# A nanobody against a Caulobacter DUF1993 protein

The target was a DUF1993 domain-containing protein from Caulobacter: MDLHAIAVPTYVNMMKGLIGQLSKGEAFAAETGLAPADLIGARLAPDMFPLSTQVRFVCVQASDLLRHLTGADSFAPAEDATDFDGLRAQLTDAIARLEAAPASALDAAKDKAVELKLPNGMAFDMTGEQFVRDWGFAQVYFHLTTAYAILRHKGVPLGKADWVPHMFAYIRPGTLPGG

The starting binder was a nanobody (VHH), numbered sequentially along its chain: QVQLVESGGGLVQPGGSLRLSCAASGSTINLFGMGWYRQAPGKQRELVAHIFKGGFFNYADSVKGRFTISRDNAKNTVYLQMNSLKPEDTAVYYCNELTQVSPGDTISKSDFKTSWGQGTQVTVSS

The site combined target helices (around K24 and F168) with a loop (P157 to G159) and the C-terminal tail (I171 to G179). All structures and binding effects came from scoring computer-modelled interfaces, not from experiment. Each candidate was built on the parent sequence, the best design up to that point.

## CDR3, CDR1 and the target's tail

The first candidate changed L to Y at position 98, D to E at 105 and F to M at 112, and predicted binding got much worse. In the parent's CDR3, L98 and F112 had rested against target P177, F112 had also reached F168, and the D105 backbone had hydrogen-bonded to K160. The variant could not be placed reliably, leaving the cause open.

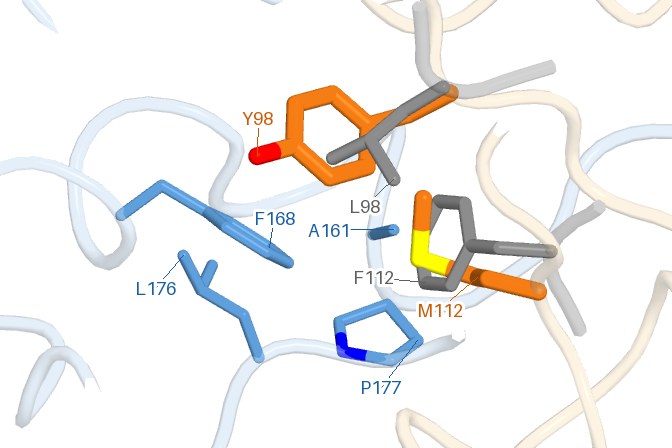
Positions 112 (F to M) and 98 (L to Y) near target F168 and P177, with old side chains gray, new ones orange and target residues blue. In every panel, a dashed line is a polar contact in that particular model; the text follows the consensus of the predictions, so the two can differ.

The model said that N to G at position 30 with K to R at 109 strengthened the interface, and this became the parent sequence. Binder position 30 lost only a glancing contact with target K24. Like the lysine, R109 lay against target P177, but it also hydrogen-bonded to the backbone of T175 and L176. A guanidinium suits exposed carbonyls, so it plausibly drove the gain.

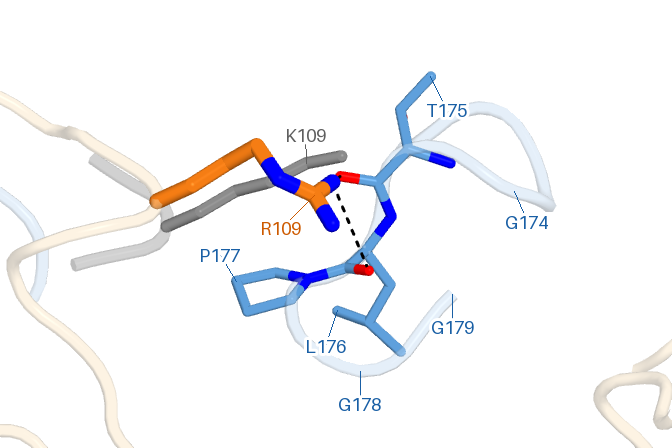
K to R at position 109 beside target T175, L176 and P177.

The binder bearing F to N at position 32, F to E at 112 and T to Y at 114 was predicted to engage the target far less tightly, with no dependable pose. Binder F32 had covered target A161, P165 and F168, F112 had bridged F168 and P177, and T114 had only grazed the tail. Putting polar groups on that nonpolar surface was probably costly.

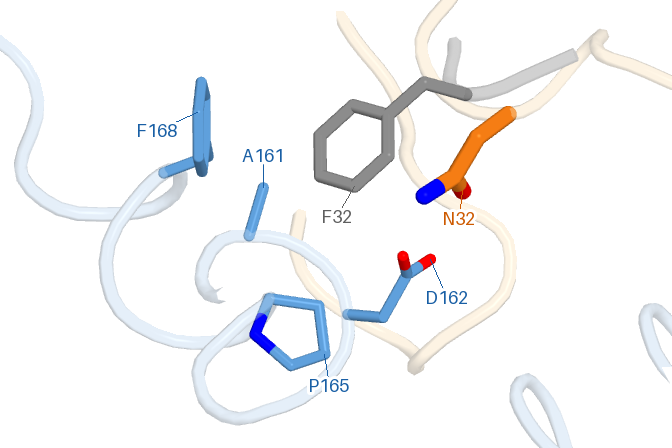
F to N at position 32, overlaid on the parent pose near target A161, P165 and F168.

## CDR2, CDR3 and the surface around F168

The variant with F to A at position 52 and F to Y at 56 was a much worse predicted binder, and its placement was uncertain. Binder F52 had spanned target F168 and L176, while F56 had sat among N13, K16, P165 and H166. Alanine may have left a cavity, or the added hydroxyl may have fitted poorly.

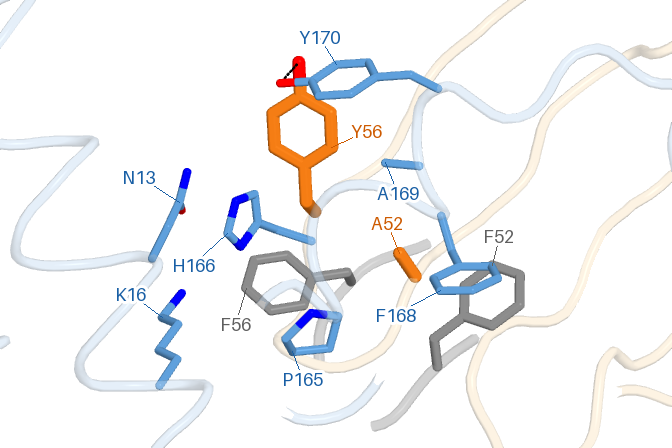
Positions 56 (F to Y) and 52 (F to A) near target K16, P165 and F168.

Judged against the parent, F to I at position 52 with N to G at 58 conferred greatly diminished predicted binding, without a reliable pose. Isoleucine is nonpolar but cannot reproduce a flat ring, and glycine removed the side chain that had hydrogen-bonded to the backbone of target A169.

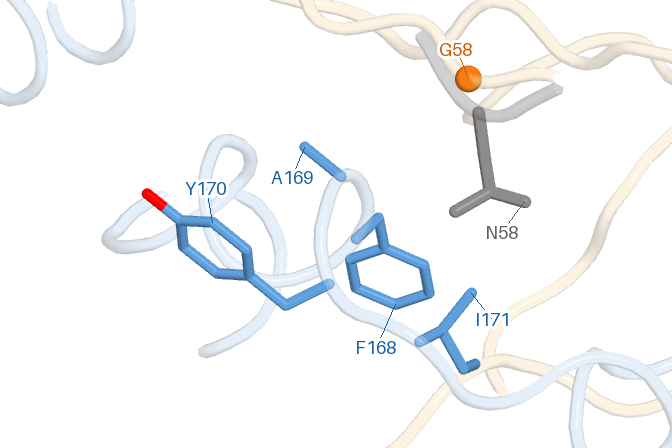
N to G at position 58, overlaid on the parent pose near target A169 and I171.

With T to I at position 106 and I to R at 107, predicted binding got much worse. Binder T106 had only brushed target K160, whereas I107 had lain against K160 and A161. Arginine beside that lysine may have been repelled, though the model gave no trustworthy pose to check.

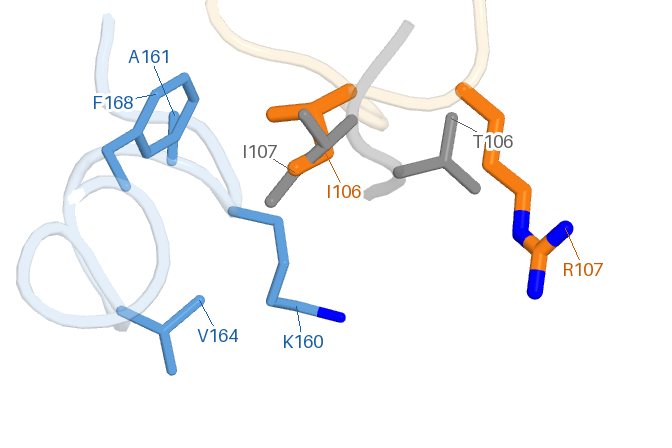
Positions 107 (I to R) and 106 (T to I), overlaid on the parent pose near target K160 and A161.

According to the model, I to S at position 29 with N to K at 58 strengthened the interface, and both were carried forward. Binder position 29 traded nonpolar contact with target A27, F28 and P157 for a hydrogen bond to E31. K58 bonded to the backbone of target I171 instead of A169, and its long chain lay along I171 and P173. Either could have helped.

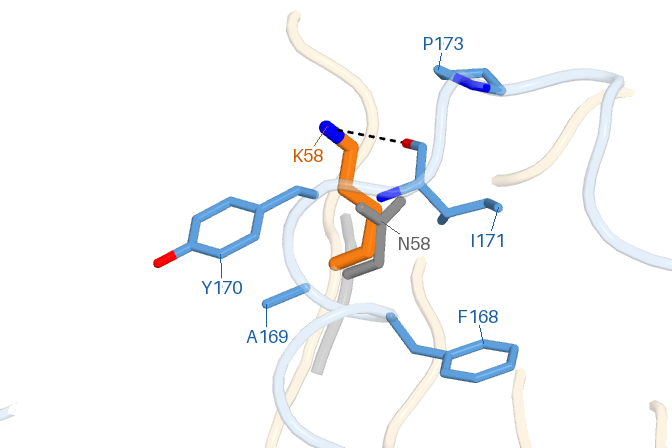
N to K at position 58 beside target A169, I171 and P173.

The binder bearing K to N at position 58 and T to D at 106 was expected to hold the target far less tightly. N58 hydrogen-bonded to the backbone of target A169 and I171 but lost the lysine's packing against I171 and P173. D106, like the threonine, only skimmed target K160. The lost packing may have mattered, although it hardly explained so large a drop.

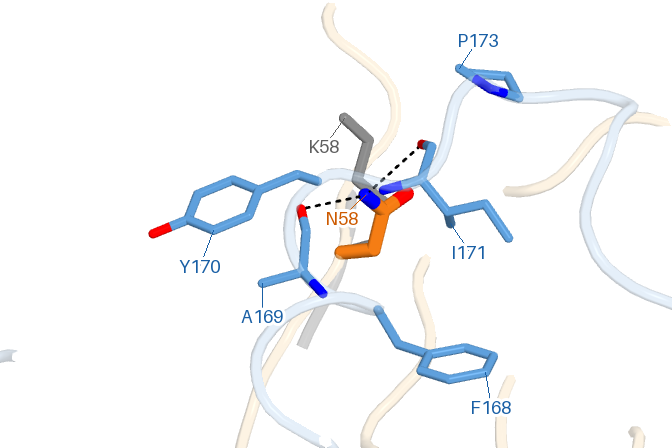
K to N at position 58 beside target A169, I171 and P173.

## The loops facing G20, K24 and D162

The variant with Q to M at position 100 was a better predicted binder and became the parent. Glutamine had hydrogen-bonded to target K24 and D162, whereas methionine settled against A161 and D162. As the only mutation, it earned the credit. Perhaps those hydrogen bonds had scarcely repaid the cost of taking an amide out of water.

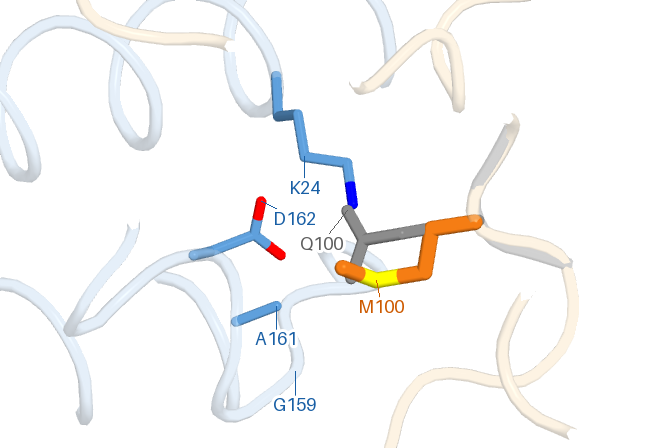
Q to M at position 100 near target K24, A161 and D162.

Against that parent, F to M at position 52 with P to R at 103 conferred sharply diminished predicted binding. Binder M52 kept target F168 but lost L176. Where the proline had touched target P157 and L158, R103 met P157 and R152, a likely source of repulsion. New contacts from binder H50 to the F168 backbone and from M100 to G159 did not compensate.

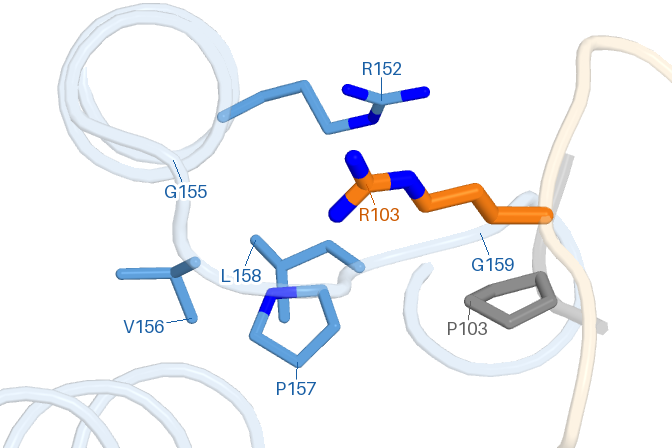
P to R at position 103 near target R152, P157 and L158.

When it came to K to N at position 53, G to D at 54 and R to A at 109, predicted binding got much worse. Binder position 53 let go of target G20, while position 54 moved from grazing K16 to touching P165. A109 still met target P177 but lost the arginine's backbone hydrogen bonds. Binder Y37 and T114 also lost contacts with G179 and P177, suggesting a loosened tail.

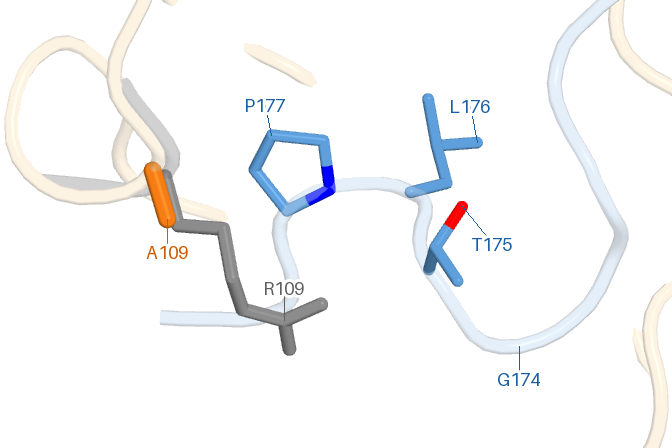
R to A at position 109 beside target T175, L176 and P177.

The model said that F to L at position 52 with G to R at 54 greatly weakened the interface, and it found no convincing pose. Leucine may not have bridged target F168 and L176 as the ring had. Arginine also brought bulk and positive charge to where glycine had just brushed target K16.

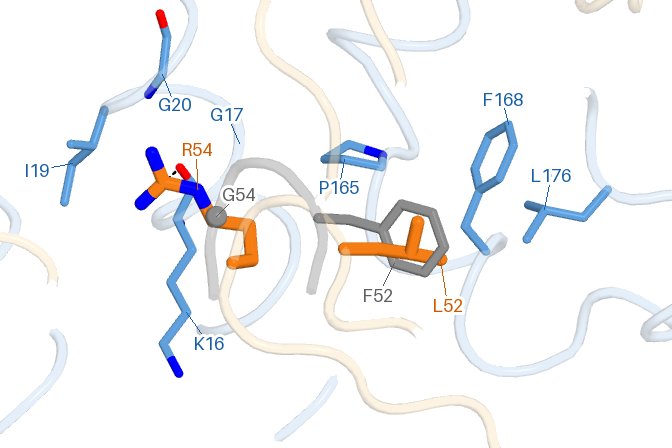
Positions 52 (F to L) and 54 (G to R) near target K16, F168 and L176.

## CDR1 and the helical edge

The binder bearing L to V at position 31, K to S at 53 and F to T at 57 was predicted to engage the target more tightly, and it became the parent. The new side chains made only light contact: V31 newly with target K24, T57 with A169 as before, and S53 around G20 and D162, where lysine had rested on G20.

The smaller residues may have let the binder reseat. Its S27 and T28 gained hydrogen bonds to target E31, and S29 reached A27. Meanwhile M100 left target A161 and D162, and P103 left P157.

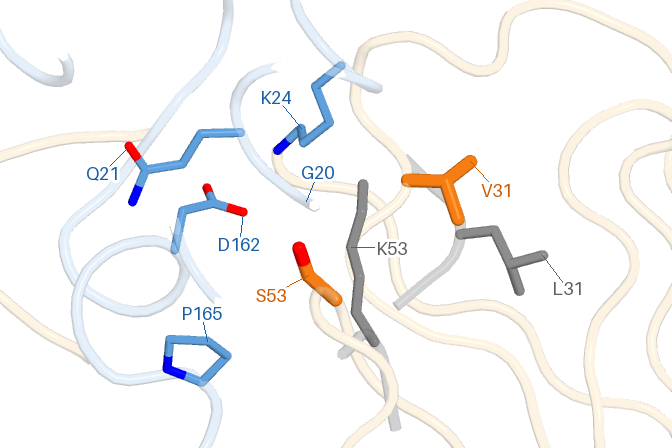
Positions 53 (K to S) and 31 (L to V) near target G20, K24 and D162.

The variant with G to S at position 30 and R to D at 109 was a worse predicted binder. Binder position 30 still only grazed target K24 and P157, but D109 lost its hold on the tail, probably because a carboxylate cannot donate hydrogen bonds to carbonyls. Binder P103 regained target P157, while F112 lost A161.

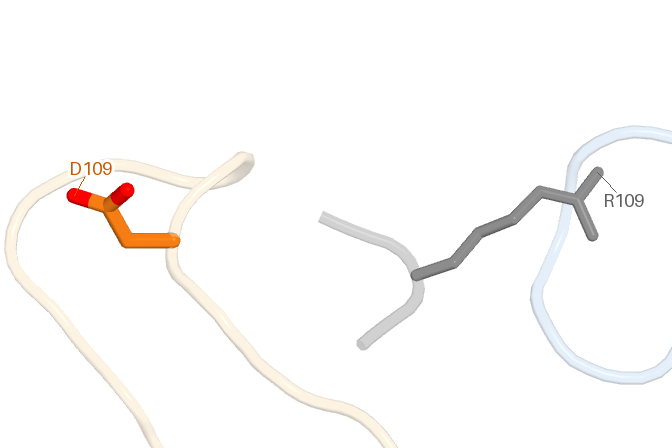
R to D at position 109, with the old binder overlaid on the new pose and no target residue near enough to draw.

Judged against the parent, G to R at position 30 with S to N at 53 conferred essentially no change in predicted binding, and the parent was kept. Binder R30 and P103 came to rest against target P157, to no evident benefit, and N53 remained as loosely engaged as the serine.

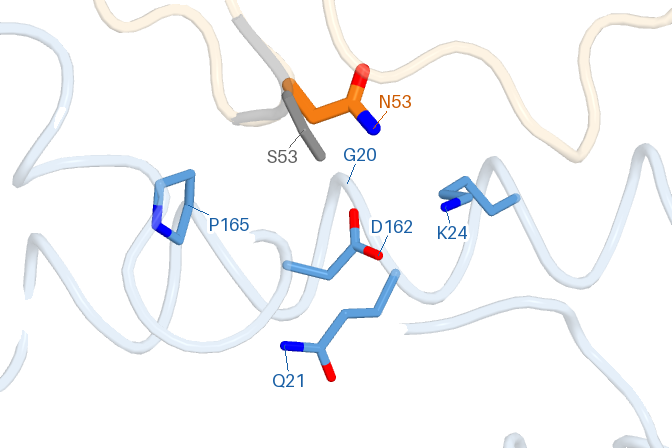
S to N at position 53 near target G20, K24 and D162.

## The whole interface

The best design was predicted to bind far better than the start, with a confidently modelled interface. Its new residues were S29, G30, V31, S53, T57, K58, M100 and R109.

Its sequence was: QVQLVESGGGLVQPGGSLRLSCAASGSTSGVFGMGWYRQAPGKQRELVAHIFSGGFTKYADSVKGRFTISRDNAKNTVYLQMNSLKPEDTAVYYCNELTMVSPGDTISRSDFKTSWGQGTQVTVSS

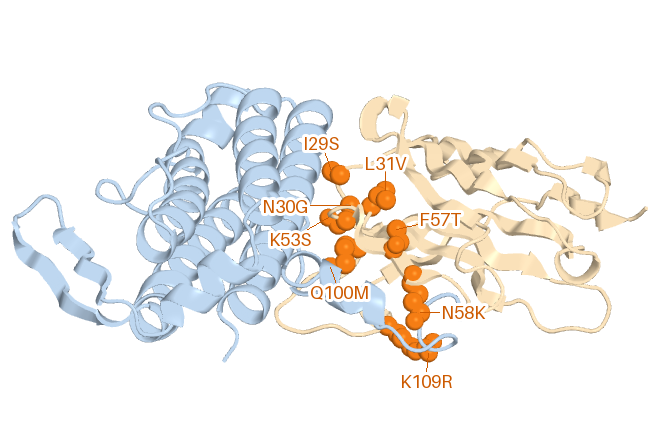
The final complex, with the target pale blue, the binder pale orange and side chains differing from the start as orange spheres.

The predictions favored a nonpolar core: binder F32, F52, F56 and F112 over the target surface around A161, P165, F168, L176 and P177, with I107 against K160 and A161. Every candidate replacing one of these fared far worse, though always with accompanying mutations. Methionine was preferred to glutamine at binder position 100, ending up against target G159.

Along the tail, they favored long hydrogen-bond donors that could also lie against proline, namely binder K58 at target I171 and P173, and R109 at T175 to P177. At the helical edge, binder S27, T28 and S29 offered small polar partners for target E31, while positions 30 and 53 appeared more tolerant.

The patterns to avoid, all inferred from combined mutations, were losing the core rings, putting short or acidic side chains at binder position 109, and placing arginine beside target K16, R152 or K160.